The target was a RelE/ParE family toxin from a type II toxin-antitoxin system of Bryobacterales. The site lay mostly on a helical surface that mixed charged and nonpolar side chains, and it extended to the segment near the toxin's amino terminus.

The target sequence was: MTRKVAYQGAVFAIAFAREQCGAYPGCEFFDGLAQLDKAKLMALFRIAGDHGKFFNPEKFGDLRGGLFEFKSFHIRMPFAYAKNERGLILITHGFIKKKAKTPKEEIARAWRIYEEDQAQTKLTIVGKTKR

The binder was an antibody Fv, whose heavy and light chains began as: VH: QVQLQESGPGLVKPSQTLSLTCTVSGYSGNTPDQWNWIRQHPGKGLEWIGYISFTGRTNYNPSLKSRVTISRDTSKNQFSLKLSSVTAADTAVYYCARQFFYLDYWGQGTLVTVSS VL: DVVMTQSPLSLPVTLGQPASISCRSSQSLLDPDVPPLLEWFQQRPGQSPRLLIYGGSTRASGVPDRFSGSGSGTDFTLKISRVEAEDVGVYYCYQTLYNPPTFGQGTKLEIK

The predicted pose of the binder on its target:
């Protein structure tokens, strides 16, 4: 089973997490965005993938406990580092933020998707060996 | 490397449906791409027809929307264009093209002539 | 629809001399966070289009450094610093910010 990769950076691959049912909620959300919004998020994926550093709180959020988010205007895409695969960042899903704080249900959703993905041992990136 | 190849009839009669297929090779389907149809009228410039995304979402040029259907067959690495009710104005070279933010791979193009 | 207007439509150039092609968008492509969603293509005689420039100014892989793109907002330029015989063809600008995405009319570059 091959992972859906949004961007292969110098330091990290940015990929979409897979639910147990086989869905990729982050991938579906990203695909439905307007072209400008895709371009803005891809710029953030490049920063994370090429440098692994998050400097701008307007572009990157810390949701605590090892969960983070890409931010563009009202768009939010939570992500976390894979535990069992070096150099991999997993985007769990996306949502439109309507309040100043990320809703607790979106945080819980992110961790559920992450845990379901990490339980799937057959996910690989093309041309990359797990270590 | 990604390679694209258009195929289909080169001659279509007025009022019929133009039907083309783009076959994609050298690609695993692992990125959030858009698969476009673009045409070039004789002696004129390029016109975007529409795309189908890797999740099956479509977007069509409003000028053609009522006559266009773009579909895909992921099992065959193919996507297709149907343009209904054609006229002589639809005579053009038809290209398929891959977009990952920008149109980085194009097919060779296939001429479709609409004539009685 | 956003109209992309190229100038000139026909560009005869002496080998080794510079060439400059203008593209004007009827609506601004400016964004504070990303480069303009503007691409340039080269179509050599009898061939399909080839991506030269994306983001207004970034050369695509394998494109010689004699090609450069510049501009912002509504005004964009493709430059060839020293025209070679292989540069003969038609050049198009293309915007993807607004739906539908639209091409310029093309500029035919010829050797005098």

All structures and outcomes here were computer predictions of binding, and none was measured. Residues are numbered sequentially along each chain, not by an antibody convention. Each variant was compared with the parent sequence, meaning the best design up to that point.

The first variant changed light aspartate 33 to serine and light leucine 37 to methionine, both in CDR-L1. Asp33 had formed salt bridges with target Lys40 and Lys59, while Leu37 had rested against target Gln35. Predicted binding was weaker, and the starting design remained the parent sequence. Met37 reached further, adding target Leu36 and Ala39, but Ser33 only leaned on Lys40. The lost charge pairing probably outweighed the extra packing, although the substitutions were not tested separately.

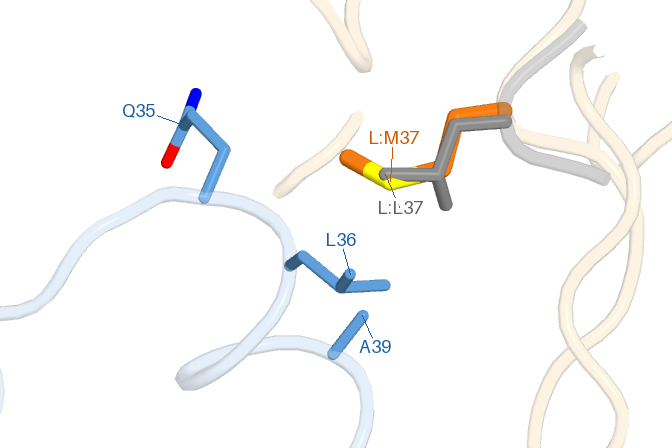
Light leucine 37 to methionine is shown with target Gln35, Leu36 and Ala39, the old side chain in gray, the new in orange and the target residues in blue. In every panel, a dashed line is a polar contact in that particular model; the text follows the consensus of the predictions, so the two can differ.

Next came heavy arginine 57 to lysine in CDR-H2, with light leucine 97 to lysine in CDR-L3. Arg57 had hydrogen-bonded to the backbone of target Glu28, lain against target Asp31 and Gly32, and formed a salt bridge with that aspartate. Leu97 had touched target Leu36. The modelled interaction was about as strong as before, and neither substitution was kept. Heavy Lys57 preserved the backbone bond and moved its salt bridge to Glu28, while light Lys97 only grazed Leu36 and heavy Phe100 lost contact with target Met42. One acidic partner apparently could stand in for another.

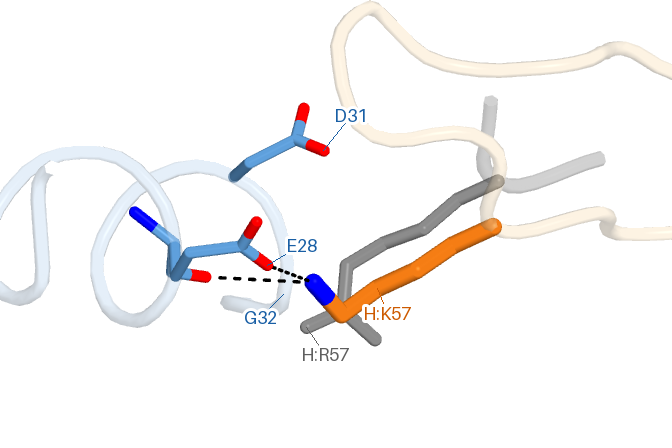
Heavy arginine 57 to lysine is shown beside target Glu28, Asp31 and Gly32.

Light aspartate 31 to histidine was tried alone. This CDR-L1 aspartate had sat against target Leu36 and made a salt bridge with target Lys40. Predicted binding became far weaker, so the parent sequence stood. Histidine touched the same residues without the salt bridge, and nearby light Asp33 also lost its hold on Lys40. A larger, mostly neutral ring probably could not replace the negative charge, and may have disturbed the way the loop met the lysine.

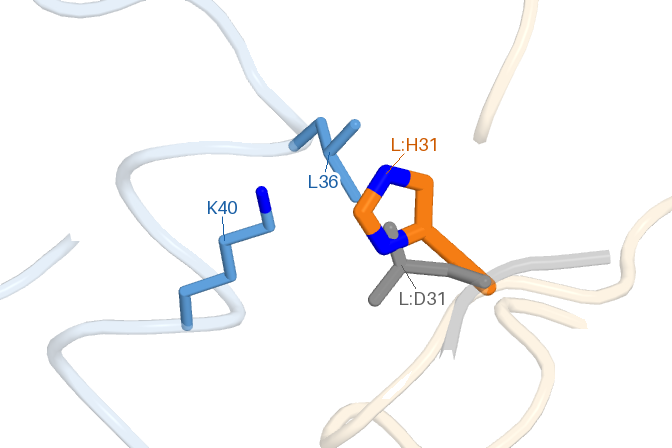
Light aspartate 31 to histidine is shown with target Leu36 and Lys40.

Another variant combined heavy phenylalanine 101 to glutamate, in CDR-H3, with light aspartate 33 to glutamate. Phe101 had nestled among target Phe30, Lys38, Ala39 and Met42, and Asp33 had paired with target Lys40 and Lys59. The modelled interaction got stronger, and both substitutions entered the parent sequence. Heavy Glu101 gave up much of the ring's packing but stayed against Met42 and gained a salt bridge with target Arg46. Light Glu33 kept the aspartate's partners. The new charge pair was the likeliest source of the gain, though the longer reach of Glu33 may also have contributed.

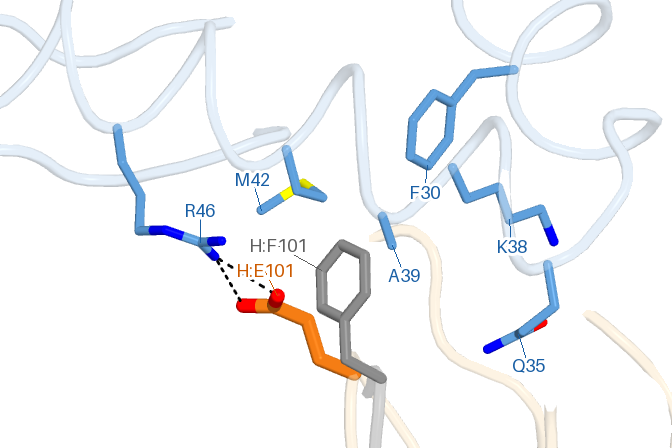
Heavy phenylalanine 101 to glutamate is shown among target Phe30, Gln35, Lys38, Ala39, Met42 and Arg46.

In CDR-H1, heavy proline 32 to serine was paired with heavy glutamine 34 to aspartate. Pro32 had packed against target Phe30, whereas Gln34 had only brushed target Gln35 and Lys38. The pair was expected to hurt binding badly and was dropped. Ser32 exchanged the nonpolar contact for a hydrogen bond to the backbone of target Val5, and Asp34 placed a negative charge close to target Asp31. Repulsion between the acids, loss of proline's packing and rigidity, or both could have been responsible.

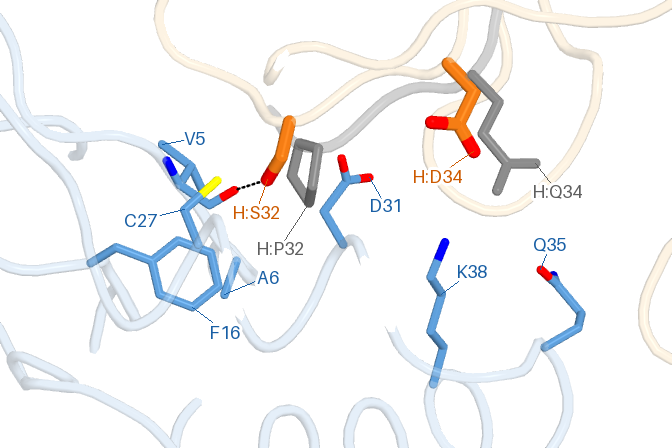
Heavy proline 32 to serine and glutamine 34 to aspartate are shown with target Val5, Ala6, Phe16, Cys27, Asp31, Gln35 and Lys38.

Light aspartate 31 to glycine was then combined with light leucine 97 to serine. Both old residues had contacted target Leu36, and the aspartate had also paired with target Lys40. Predicted binding was much weaker, and the parent sequence was retained. The complex could not be modelled with confidence, so no new contacts could be assigned. Removing a charge partner and a nonpolar contact together plausibly left the light chain too little to grip.

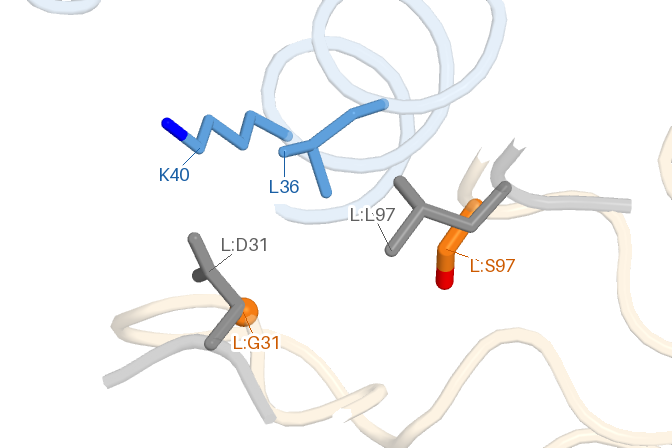
Light aspartate 31 to glycine and leucine 97 to serine are shown near target Leu36 and Lys40.

Light valine 34 to glutamate altered a CDR-L1 residue that had lain against target Ala39 and Lys40. The modelled interaction got far weaker, and valine stayed. No reliable arrangement of the complex emerged, which left the reason uncertain. An acid near a lysine might have looked attractive, but valine had occupied a close, largely nonpolar spot, where a longer, charged side chain may have been hard to fit and costly to shield from water.

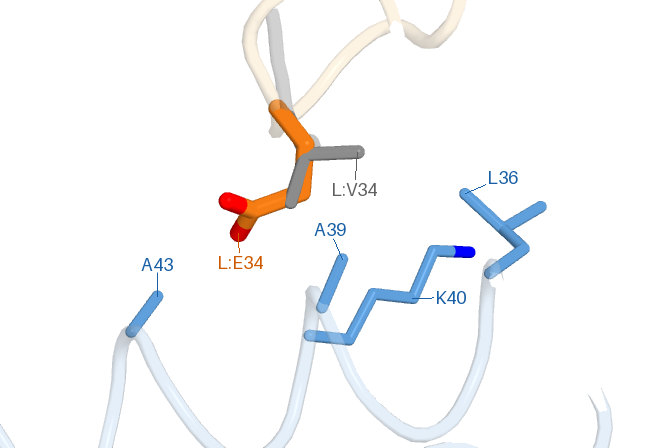
Light valine 34 to glutamate is shown with target Leu36, Ala39, Lys40 and Ala43.

In CDR-L3, light threonine 96 to valine replaced a residue that had made only glancing contact with target Gln35. Predicted binding was essentially unchanged, and the substitution was not carried forward. Valine met Gln35 just as lightly. The two side chains have similar shapes, and the threonine hydroxyl seemed to contribute little in this setting.

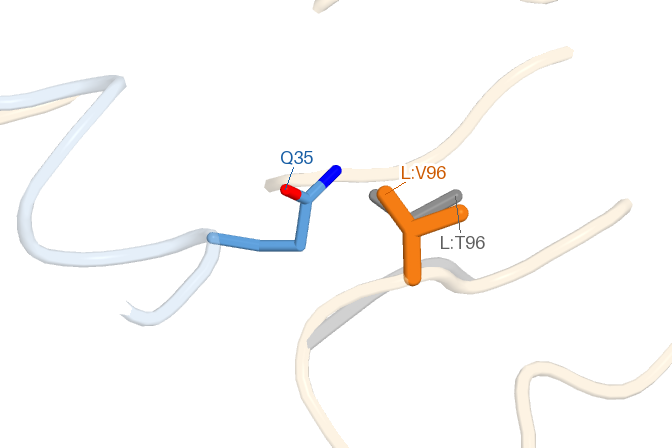
Light threonine 96 to valine is shown next to target Gln35.

The following variant carried heavy glutamate 101 to threonine and light aspartate 31 to tyrosine. Glu101 had touched target Met42 and paired with target Arg46, while the aspartate had touched target Leu36 and paired with target Lys40. Together the substitutions were expected to hurt greatly, and neither was adopted. Thr101 barely reached target Gln35 and Met42. Tyr31 lay against Leu36 and Lys40 without a charge, and light Glu33 lost Lys40 as well. The light-chain changes echoed the histidine variant, and losing the bridge to Arg46 may have added to the cost.

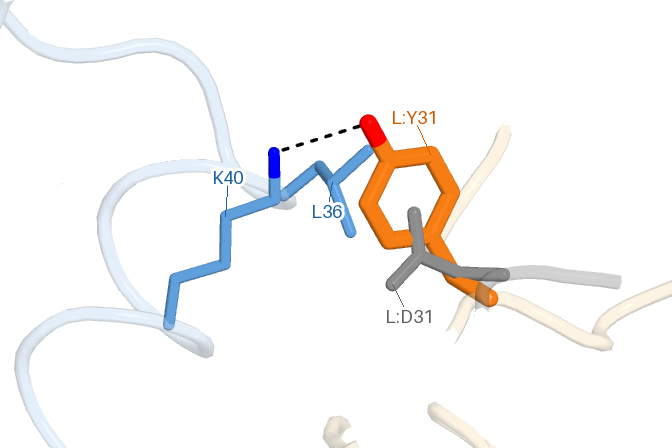
Light aspartate 31 to tyrosine is shown with target Leu36 and Lys40.

Heavy asparagine 30 to glycine, in CDR-H1, came with light leucine 97 to asparagine. Asn30 had rested on target Thr2 and shared a backbone-to-backbone hydrogen bond with target Val5, and Leu97 had met target Leu36. The modelled interaction held roughly steady, leaving the parent sequence as it was. Gly30 only skimmed target Arg3, Lys4 and Val5, Asn97 scarcely met Leu36, and heavy Arg57 lost its bond to target Glu28. Light Leu37, however, gained contact with Leu36 and target Ala39, which may have offset those losses.

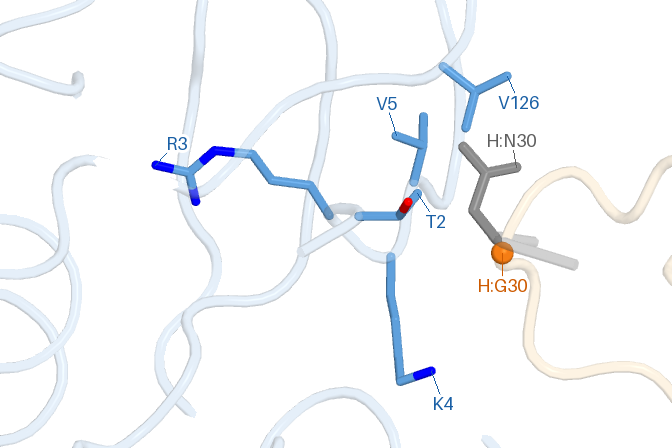
Heavy asparagine 30 to glycine is shown beside target Thr2, Arg3, Lys4, Val5 and Val126.

Heavy asparagine 30 to aspartate was tested by itself, again replacing the residue that touched target Thr2 and bonded to target Val5. Predicted binding hardly moved, and asparagine was retained. Asp30 lost the Thr2 contact but kept the bond to Val5. A bond between backbones needs no particular side chain, which probably helped make this position tolerant.

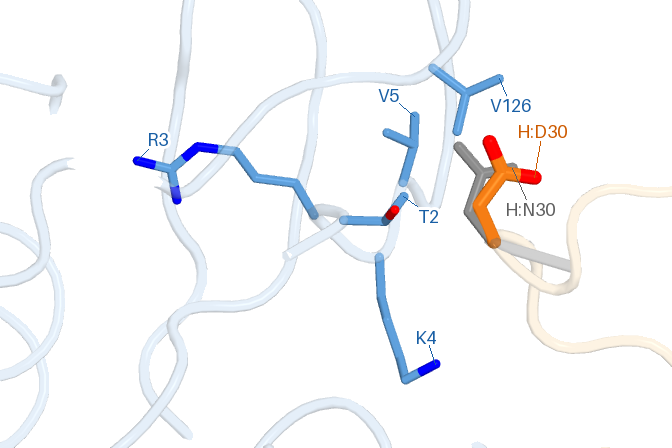
Heavy asparagine 30 to aspartate is shown with target Thr2, Arg3, Lys4, Val5 and Val126.

Heavy asparagine 30 to glutamine was next joined with light aspartate 31 to tryptophan. The asparagine had engaged target Thr2 and Val5, and the aspartate target Leu36 and Lys40. The modelled interaction became much weaker, and the variant was set aside. Gln30 kept the backbone bond, packed against Val5 and hydrogen-bonded to the backbone of target Val126. Trp31 covered Leu36 and Lys40 but made no salt bridge, while light Glu33, heavy Pro32 and heavy Thr55 each lost some packing. Given the earlier tolerance at heavy position 30, the missing light-chain aspartate was the likelier cause.

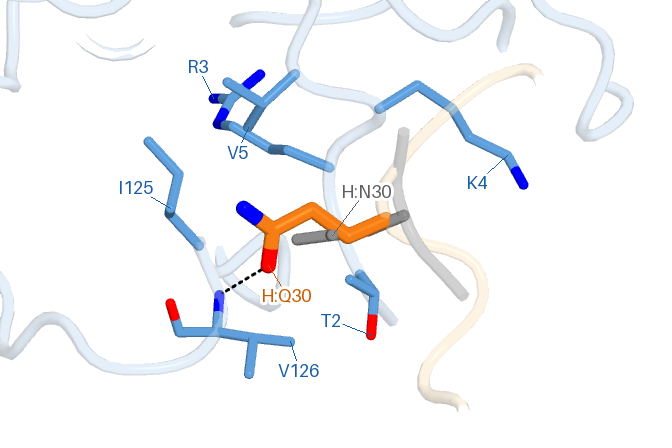
Heavy asparagine 30 to glutamine is shown with target Thr2, Arg3, Lys4, Val5, Ile125 and Val126.

A further variant changed heavy proline 32 to arginine and heavy phenylalanine 100 to isoleucine. Pro32 had sat against target Phe30, and Phe100, in CDR-H3, against target Met42. Binding was predicted to be weaker, so both original residues stayed. Arg32 reached Phe30 and Met42 and hydrogen-bonded to the backbone of target Ala6, but Ile100 found no lasting contact. Heavy Thr31 picked up target Lys4 and Val5 as heavy Asn30 lost its backbone bond. Either the missing aromatic ring or a rearranged CDR-H1 could have outweighed the new contacts.

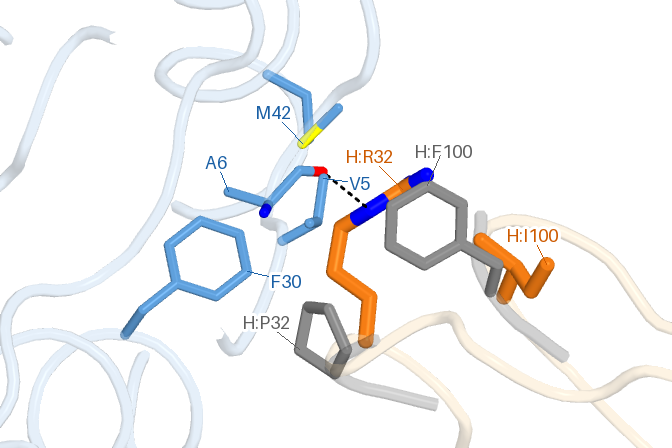
Heavy proline 32 to arginine and phenylalanine 100 to isoleucine are shown with target Val5, Ala6, Phe30 and Met42.

In CDR-H2, heavy threonine 55 to serine changed a residue that had packed against target Glu28 and Asp31 and hydrogen-bonded to the latter. The substitution was expected to help, and it joined the parent sequence. Ser55 kept the hydrogen bond to target Asp31 and also bonded to it through its own backbone, although heavy Arg57 lost its bond to Glu28. Removing the methyl group while keeping the hydroxyl probably let the loop settle more favorably around the aspartate.

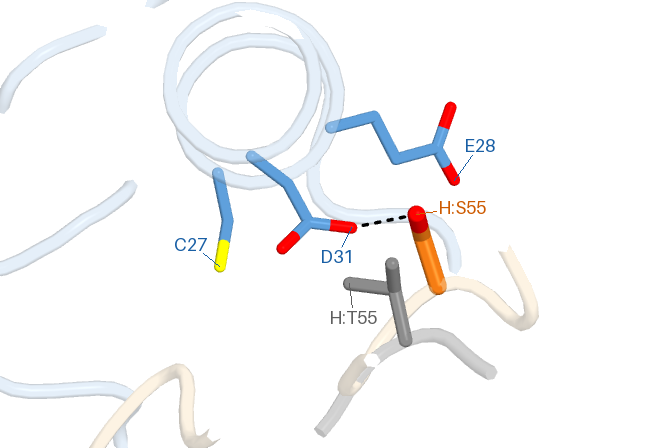
Heavy threonine 55 to serine is shown beside target Cys27, Glu28 and Asp31.

Heavy phenylalanine 54 to aspartate, also in CDR-H2, was combined with light leucine 97 to histidine. In the parent sequence, Phe54 had lain against target Lys4 and Cys27, and Leu97 against target Leu36. The modelled interaction got stronger, and both substitutions were kept. Asp54 formed a salt bridge with Lys4, and His97 maintained the Leu36 contact. Heavy Ser53 and Ser55 gained packing against target Asp31, although Ser53 lost its hydrogen bond there, and heavy Arg57 regained the backbone of target Glu28. The new charge pair offered a plausible explanation, but neither substitution was tested alone.

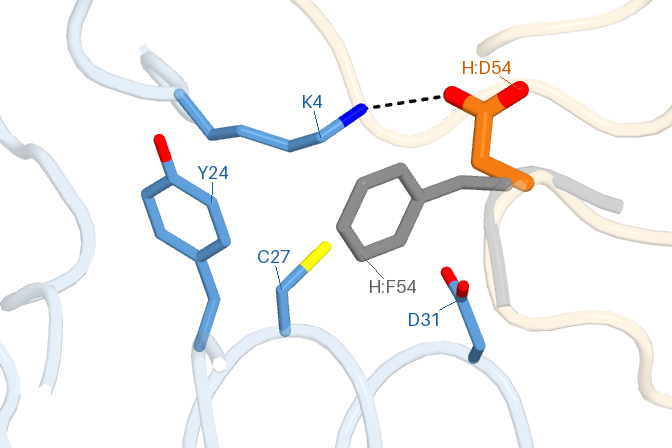
Heavy phenylalanine 54 to aspartate is shown with target Lys4, Tyr24, Cys27 and Asp31.

That variant was the best overall, with a confidently modelled interface and far stronger predicted binding than the starting design. It carried heavy Asp54, Ser55 and Glu101 together with light Glu33 and His97.

Its sequence was: VH: QVQLQESGPGLVKPSQTLSLTCTVSGYSGNTPDQWNWIRQHPGKGLEWIGYISDSGRTNYNPSLKSRVTISRDTSKNQFSLKLSSVTAADTAVYYCARQFEYLDYWGQGTLVTVSS VL: DVVMTQSPLSLPVTLGQPASISCRSSQSLLDPEVPPLLEWFQQRPGQSPRLLIYGGSTRASGVPDRFSGSGSGTDFTLKISRVEAEDVGVYYCYQTHYNPPTFGQGTKLEIK

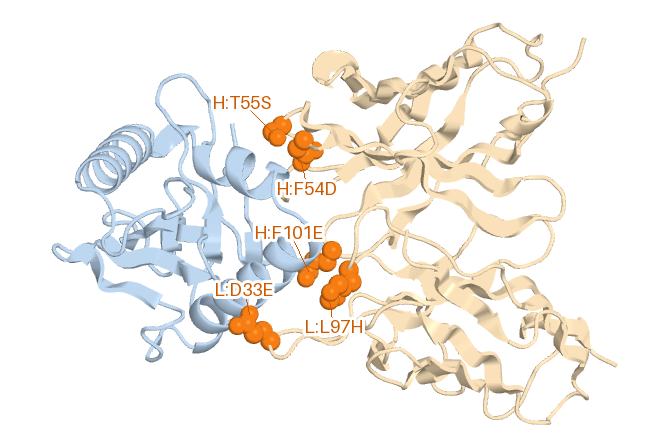
The whole final complex is shown with the target in pale blue, the binder in pale orange and the side chains that differ from the start as orange spheres.

Taken together, the predictions favored acidic side chains placed opposite the target's basic ones. The clearest case was light Asp31 facing target Lys40, since every variant that replaced it had far weaker predicted binding. Light Glu33 facing target Lys59, heavy Glu101 facing target Arg46 and heavy Asp54 facing target Lys4 fitted the same pattern, though their support came from paired substitutions. Beside target Asp31, the predictions favored a small hydrogen-bonding serine at heavy position 55.

Between these polar contacts, the favored designs kept nonpolar packing: light Val34 against target Ala39, heavy Pro32 against target Phe30, and heavy Phe100 against target Met42. Heavy position 30 and light positions 96 and 97 appeared more forgiving, and heavy position 57 accepted either arginine or lysine. The predictions argued against a ring or glycine at light position 31 and against glutamate at light position 34. With less certainty, they also disfavored removing the acid at light position 33 or placing one at heavy position 34, next to the target's own Asp31.